A nanobody against a bacterial Dabb family protein

An arginine on a beta strand was the most distinctive residue of this site on the target, a bacterial Dabb family protein. A tryptophan and a glutamate preceded it in the chain, and a nearby helix presented valine, alanine and methionine. Every structure and every effect on binding described here was computed by a predictive model rather than measured.

Target sequence: MFIHNVYFWLAIGLDNEAIVAFEEGLESLCQSPPVKSGYYGTPADTHRDVVVNNYSYGMVLIFDDKAGQDAYQVGEVHQCFVAQHMSKWERVVVYDIQTQ

Starting nanobody: DVQLVESGGGLVQPGGSLRLSCAASGRTFSGYDTGWFRQAPGKAREFVVAIYFGVPYTDAVSLEGRFTISRDNAKNTVYLQINSLRPEDTAVYYCASQDDDAHEWRRGRNGFGYWGQGTLVTVSS

Predicted structure:
């Protein structure tokens, strides 16, 4: 499997409507056809030194293989998400996992 | 060693148009974010437009519709089309490419680590 992990830091001062639209966008990504399973959420209430918990949203997308991830990247749902919501985030970190 | 070289700057009249070019060596643009910045005399370098995640982006309302970024992957070249030029557009224009050492995406100047030497655009008053 190929597991795509994305962490977003949103801009300060987004109104509630902008946040709701962003969450709806994440849901659409999780439901988009090459994605086998997708999940999103906010930081869990955990606080050890190794825990990064200062991001706004995390999203995990699971694909059968890298080809699925490549198709997702150029797909219409992803392109529309970027066009509609990119102005809302200031920082993004990605971890891609190829399962053994 | 990534190198970026801008060209196409010069003296133009208000209301005119220019197309700036940025050629890359040591990297293919298609795999990375690319942006255009400008620096007017005595001012900080400011963001103009970028391709982020394959999508054109600008947050400058005052530049509304006058500045268009495009990319030619076959020529490994990025362009800035500037229309309806105004005296306040006078600046050195810089091409920039995504920093590959940061291990994170950041909006604006902090997301770019490779810069050209710039091309001067002068709009006569």
């Amino acid at each position: 499997m190929f597991i795509h992990n994305v962490y977003f830091w949103l801009a300060i001062g987004l109104d509630n409507e902008a946040i709701v639209a962003f969450e709806e966008g994440l849901e659409s990504l999780c439901q988009s056809p090459p994605v086998k399973s997708g999940y999103y959420g906010t930081p869990a209430d955990t606080h050890r030194d190794v825990v990064v918990n200062n991001y706004s949203y995390g999203m995990v997308l699971i694909f059968d293989d890298k080809a699925g991830q490549d198709a997702y990247q150029v797909g219409e749902v992803h392109q529309c998400f970027v066009a509609q919501h990119m102005s809302k985030w200031e920082r993004v970190v990605v971890y891609d996992i190829q399962t053994q | 060693d990534v190198q970026l070289v801008e060209s196409g700057g010069g003296l133009v009249q208000p209301g005119g148009s220019l197309r700036l070019s940025c050629a890359a060596s040591g990297r293919t643009f298609s795999g990375y974010d690319t942006g255009w910045f400008r620096q007017a005399p005595g001012k900080a370098r400011e963001f103009v437009v970028a391709i982020y995640f394959g999508v054109p982006y600008t947050d400058a309302v005052s530049l509304e519709g006058r500045f268009t970024i495009s990319r030619d992957n076959a020529k490994n070249t990025v362009y800035l089309q500037i229309n309806s030029l105004r005296p306040e557009d006078t600046a050195v224009y810089y091409c920039a490419s995504q920093d590959d050492d940061a291990h994170e995406w950041r909006r604006g100047r902090n997301g770019f680590g490779y810069w050209g030497q710039g091309t001067l655009v002068t709009v006569s008053s």

Residues were numbered sequentially along each chain, without an antibody numbering scheme. At the start, the nanobody's CDR2 loop laid Tyr52, Phe53, Val55 and Tyr57 against the target helix around Met86. In CDR3, Trp105 and Arg107 made backbone hydrogen bonds with the target strand, while Glu104 and Arg106 lay near its arginine, Arg91. Each variant was made from the best design so far, called the working design, and compared with it.

Val55Phe, in CDR2, pushed predicted binding upward. The valine had rested against Val82 and Ala83 of the target helix, and the phenylalanine kept those contacts while also reaching Gln79 and Met86. The larger ring probably helped by covering more of this mostly nonpolar surface. The substitution was carried forward.

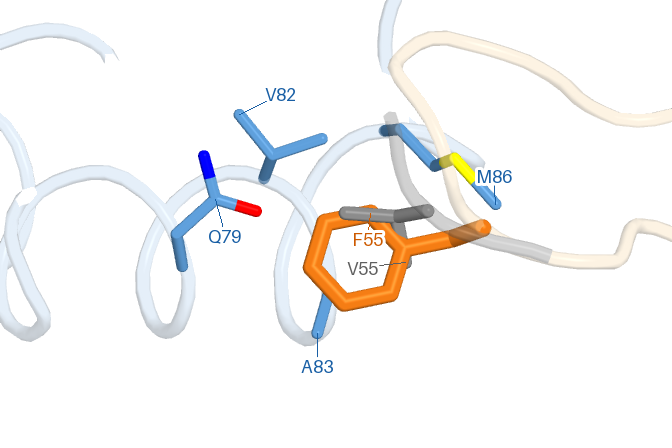
Val55Phe is shown beside target Gln79, Val82, Ala83 and Met86, with the old side chain gray, the new one orange and the target residues blue. Here and below, any dashes link polar atoms that lie close in one sampled model; the text follows the consensus of the predictions, so the two can differ.

With Arg106Tyr in place in CDR3, modelled binding fell sharply. The arginine had lain against target Arg91 despite their shared positive charge. Removing that repulsion might have been expected to help, yet the variant could not be placed reliably on the target. The contacts did not explain the loss, and the working design was unchanged.

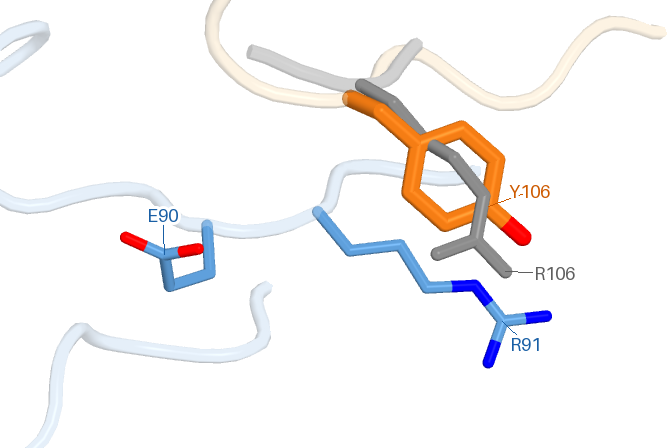
Arg106Tyr is shown with target Glu90 and Arg91.

The combination of Tyr52Phe, Phe53Met and Pro56Asn in CDR2 with Arg106Lys in CDR3 was predicted to be a large setback. Nanobody Phe53 had nestled against target Val82, Met86 and Trp89, while Tyr52 and Pro56 only grazed Met86. The lysine preserved the charge that had faced target Arg91. No dependable complex emerged, and the variant was dropped. Losing a flat ring or a loop-stiffening proline could have been responsible, but the effects could not be separated.

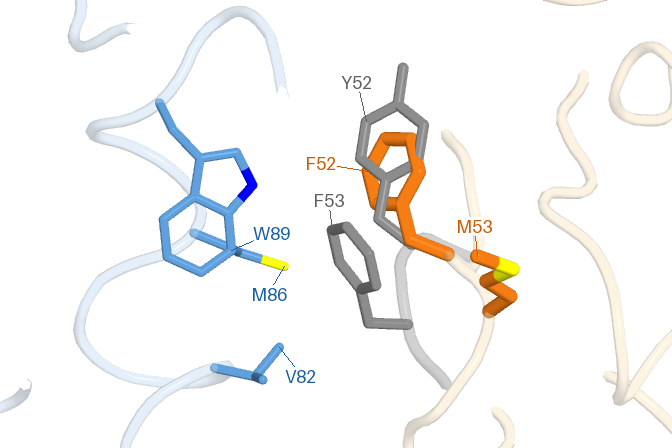
Phe53Met and Tyr52Phe are overlaid on the earlier design's pose, near target Val82, Met86 and Trp89.

Glu104Gly, in CDR3, moved computed binding upward. The glutamate had leaned on target Arg91 and formed a salt bridge with it, whereas the glycine merely brushed target Val92 and Val93. Next door, however, nanobody His103 gained a backbone hydrogen bond to Arg91. Glycine permits backbone angles that other residues resist, so it may have let the loop fit the strand well enough to outweigh the lost salt bridge. Gly104 joined the working design.

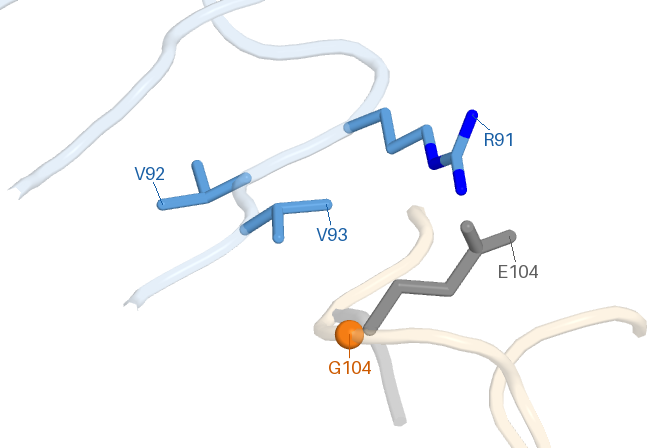
Glu104Gly is shown with target Arg91, Val92 and Val93.

With Phe55Leu and Tyr57Phe in CDR2 and Gly104Ser and Arg106Ala in CDR3, predicted binding fell steeply. The variant had no clear position on the target and was discarded. It had given up the ring that covered target Val82, Ala83 and Met86, the hydroxyl of the tyrosine beside Met86 and Ser87, the flexible glycine near Val92, and most of the side chain against Arg91. Any of these losses might have contributed.

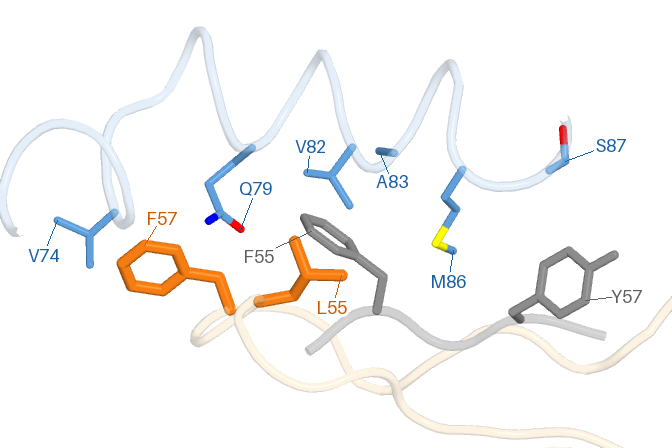
Phe55Leu and Tyr57Phe are overlaid on the earlier design's pose, with target residues including Val82, Ala83, Met86 and Ser87.

Pro56Arg, in CDR2, was a major setback in the model, leaving no trustworthy complex. The proline had made only glancing contact with target Met86, too little to explain the result. Its ring restricts the backbone and may have held the neighboring aromatic residues toward the helix, although the arginine's bulk or charge could also have interfered. Pro56 was retained.

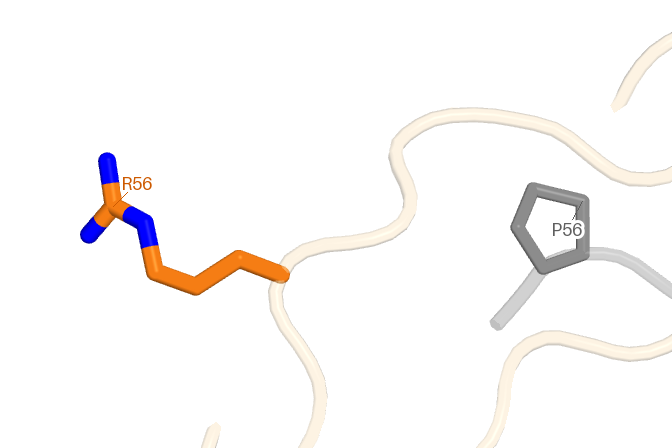
Pro56Arg is overlaid on the earlier design's pose, with no target residue close enough to be drawn.

Tyr57Asp drove expected binding far downward. This CDR2 tyrosine had lain across target Met86 and Ser87, and with aspartate there the nanobody's placement became uncertain. A short, charged side chain is costly to bury and was probably a poor substitute for a broad ring against the helix. The working design kept Tyr57.

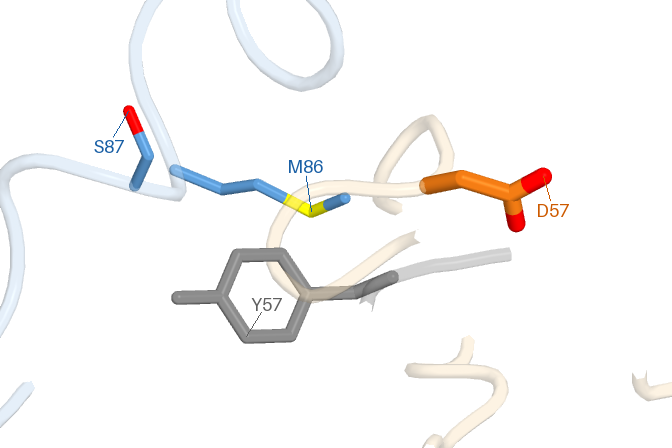
Tyr57Asp is overlaid on the earlier design's pose, beside target Met86 and Ser87.

With Gln98Glu, His103Val, Arg106Tyr and Arg107Lys together in CDR3, predicted binding rose, and the variant became the working design. Position 98 had no lasting target contact before or after, and Val103 kept the histidine's backbone hydrogen bond to target Arg91. Tyr106 still lay against Arg91 but offered a hydrogen bond in place of a like charge. Lys107 preserved the bonds to the backbone of target Trp89 and Glu90 and exchanged one to the Met86 backbone for one to that of Ser87. It also formed a salt bridge with Glu90, which Arg107 had made at the start but no longer showed.

Better charge matching along the strand was a plausible explanation, but no single substitution could take the credit. Arg106Tyr alone had fared very badly, so its effect apparently depended on its surroundings, perhaps Gly104 or the accompanying substitutions.

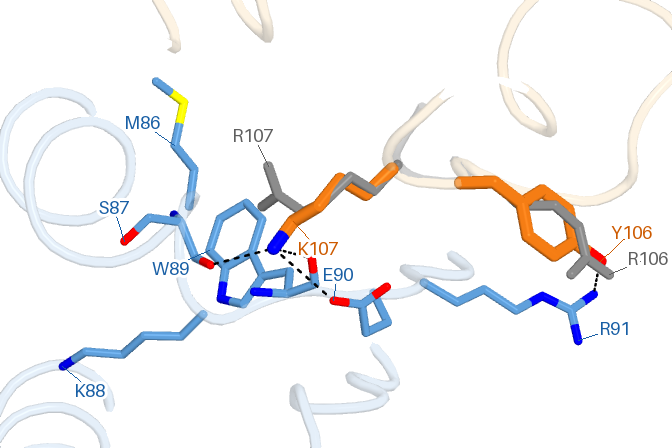
Arg107Lys and Arg106Tyr are shown with the target segment from Met86 to Arg91.

Trp105Met, in CDR3, was predicted to be a severe setback and was not kept. The tryptophan had stretched along target Trp89, Glu90, Arg91 and Val92, pairing its backbone with that of Val92. Methionine could in principle make the same backbone bond, yet no reliable complex was found, which suggested that the broad indole ring was what mattered.

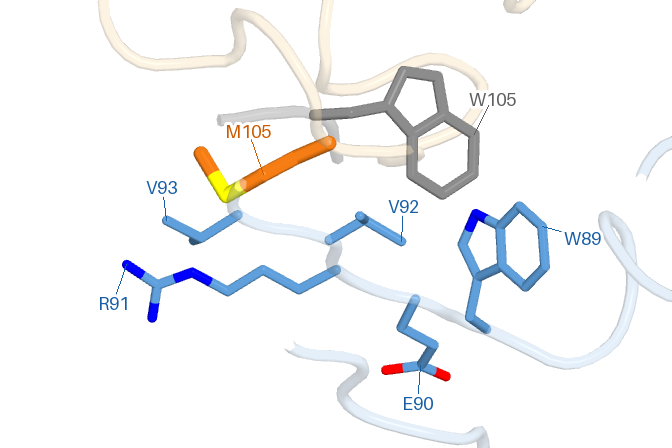
Trp105Met is shown with the target segment from Trp89 to Val93.

Asp101Asn left computed binding essentially where it was. Neither side chain made persistent contact with the target from this CDR3 position, so removing the charge presumably altered little at the interface. The working design kept Asp101.

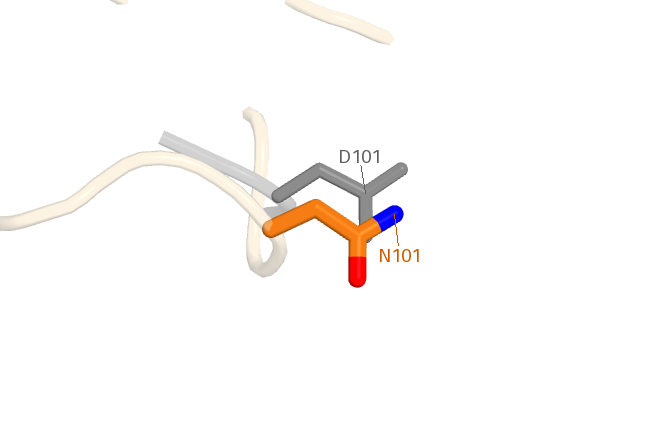
Asp101Asn is shown with no target residue near enough to be drawn.

With Phe55Met in CDR2 and Val103Leu, Trp105Ile and Lys107Tyr in CDR3, modelled binding dropped far below that of the working design. The variant, which found no convincing fit and was set aside, lacked the ring over target Val82, Ala83 and Met86, the indole along the strand and the charge paired with target Glu90. Leucine might still have supplied the backbone bond to target Arg91. The result agreed with the earlier loss of Trp105 but could not be assigned to it alone.

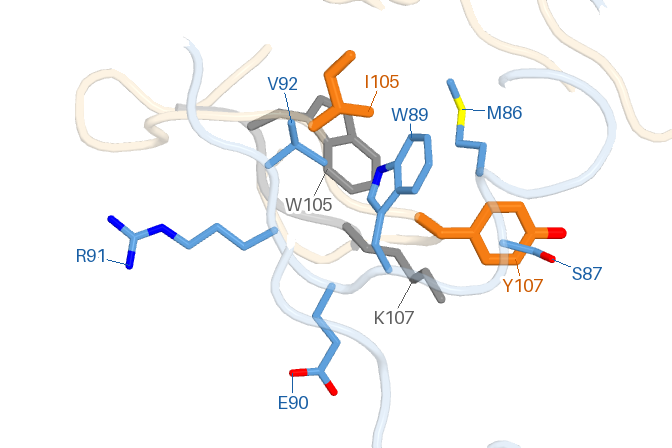
Trp105Ile and Lys107Tyr are shown with target Met86, Ser87 and Trp89 through Val92.

Restoring starting residues through Phe55Val, Gly104Glu, Tyr106Arg and Lys107Arg was a large predicted setback. Val55 touched target Gln79, Val82 and Ala83 but not Met86. Glu104 regained its salt bridge with target Arg91, Arg106 again brought a like charge close to it, and Arg107 kept the salt bridge with target Glu90. Elsewhere, nanobody Phe53 gained contact with target Val92, and Tyr57 shifted from target Ser87 to Met86.

Target Arg91 also lost its bond to the nanobody's Val103 backbone and its contact with Trp105. As with Glu104Gly, a close fit along the strand seemed to be worth more than a salt bridge to Arg91, although the substitutions were not separated here. None was adopted.

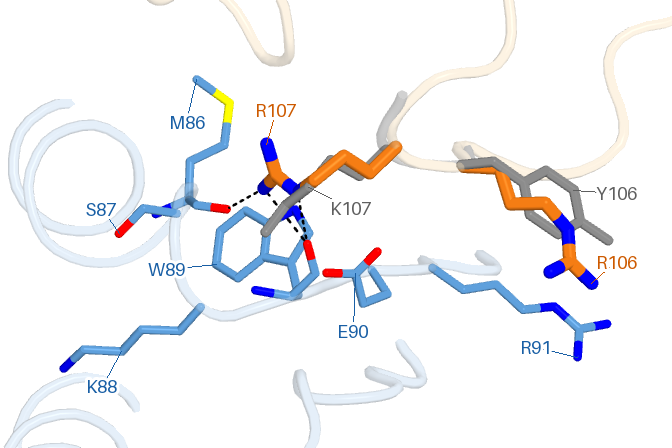
Lys107Arg and Tyr106Arg are shown with the target segment from Met86 to Arg91.

Val103Arg, in CDR3, sent predicted binding steeply downward and left the bound arrangement unresolved. Histidine and valine had both supported the backbone hydrogen bond to target Arg91, so the position allowed some variety. A long, positively charged side chain may have been repelled by that arginine. Val103 stayed.

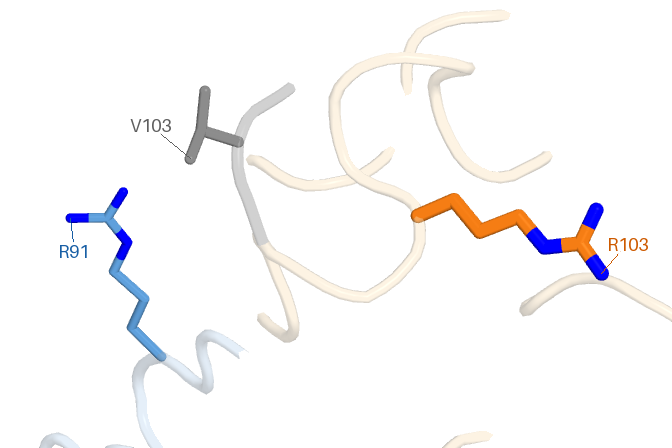
Val103Arg is overlaid on the earlier design's pose, beside target Arg91.

With Phe53Asp in place in CDR2, expected binding fell heavily, and the model could not settle on a complex. The phenylalanine had sat against target Val82, Met86 and Trp89. Aspartate would cover less of this hydrophobic patch and find no compensating charge among those residues, which probably accounted for the loss. Phe53 was retained.

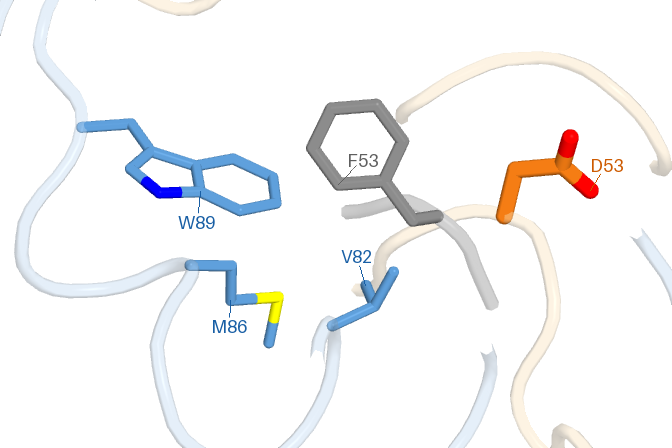
Phe53Asp is overlaid on the earlier design's pose, with target Val82, Met86 and Trp89.

Lys107Ala, in CDR3, was computed to be a serious setback, with no credible placement on the target. The lysine had formed hydrogen bonds to the backbone of target Ser87 and Trp89 and a salt bridge with Glu90. Alanine could keep the backbone pairing with Glu90, but its methyl group had neither the reach nor the charge of lysine, a likely reason for the decline. Lys107 remained.

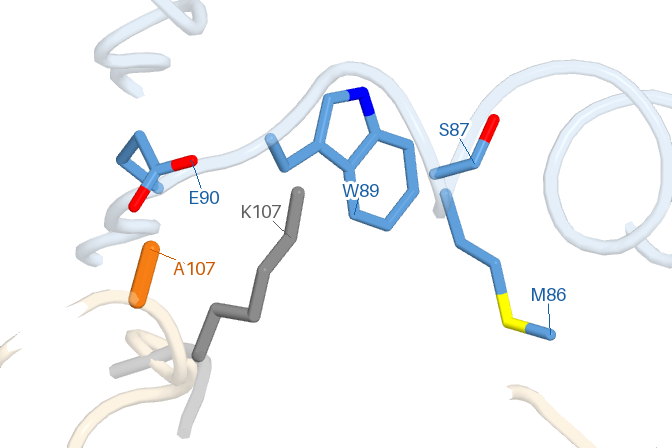
Lys107Ala is overlaid on the earlier design's pose, with target Met86, Ser87, Trp89 and Glu90.

Asp33Ile in CDR1, Tyr57Phe in CDR2, and Lys107Arg and Gly111Leu in CDR3 together pushed modelled binding far downward. The variant gave no well-defined complex and was rejected. The substitutions at Tyr57, beside target Ser87, and Lys107, beside target Glu90, were conservative, while nanobody Asp33 and Gly111 had made no consistent target contact. Bulky nonpolar residues at the latter positions might have disturbed the loops, but the contacts did not identify a cause.

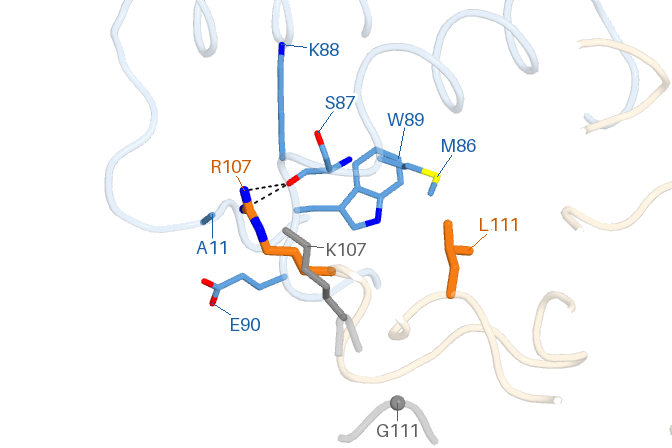
Lys107Arg and Gly111Leu are shown with target Ala11 and Met86 through Glu90.

With Gly31Asn in CDR1, Tyr52Leu and Phe55Gly in CDR2, and Tyr106Glu in CDR3, predicted binding fell greatly. Nanobody Gly31 had made no stable contact, and Tyr52 had only skimmed target Met86. Glycine at 55 removed the ring from the target helix, while glutamate at 106 replaced the ring against target Arg91 with an opposite charge. Any attraction it offered did not rescue the combination, whose position on the target was left in doubt, and the working design stood.

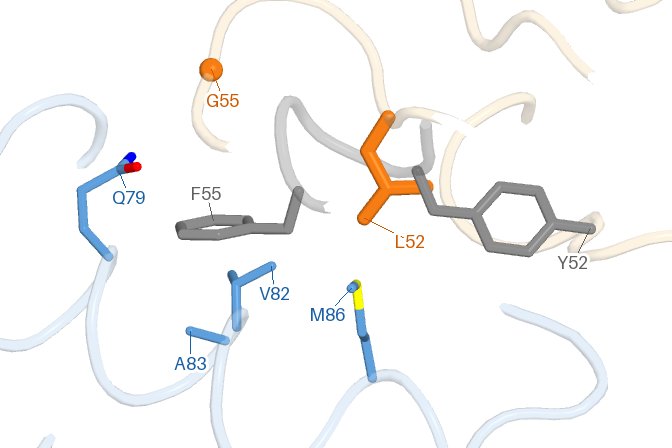
Phe55Gly and Tyr52Leu are overlaid on the earlier design's pose, with target Gln79, Val82, Ala83 and Met86.

The best design overall carried Val55Phe, Gln98Glu, His103Val, Glu104Gly, Arg106Tyr and Arg107Lys. It was predicted to bind far better than the starting nanobody, with moderate confidence in its modelled interface.

Final nanobody: DVQLVESGGGLVQPGGSLRLSCAASGRTFSGYDTGWFRQAPGKAREFVVAIYFGFPYTDAVSLEGRFTISRDNAKNTVYLQINSLRPEDTAVYYCASEDDDAVGWYKGRNGFGYWGQGTLVTVSS

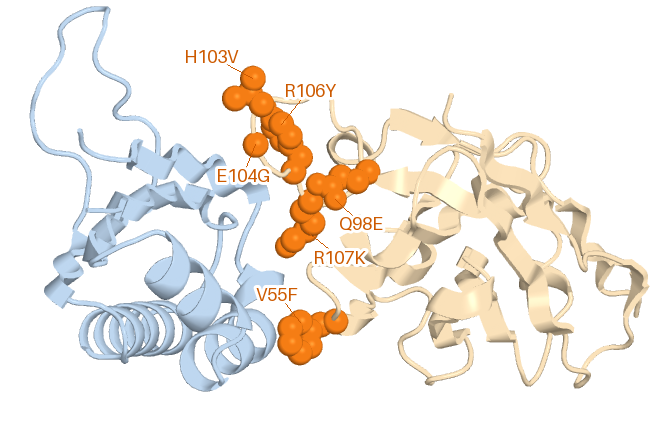
The whole final complex is shown with the target pale blue, the nanobody pale orange and the side chains that differ from the start as orange spheres.

Against the target helix, the predictions favored aromatic side chains in CDR2: Phe53 on target Val82, Met86 and nearby Trp89, Phe55 on Val82, Ala83 and Met86, and Tyr57 on Ser87, with Pro56 perhaps holding the loop in shape. Along the strand, they favored the large ring of nanobody Trp105 and a long, positive side chain at 107 that could reach target Glu90 and the adjacent backbone. Target Arg91 was best met by uncharged residues: a backbone hydrogen bond from position 103, glycine at 104 and, in the final loop though not in the original one, tyrosine at 106. The predictions argued against aspartate at 53 or 57, arginine at 56 or 103, a smaller nonaromatic side chain at 105, and alanine at 107.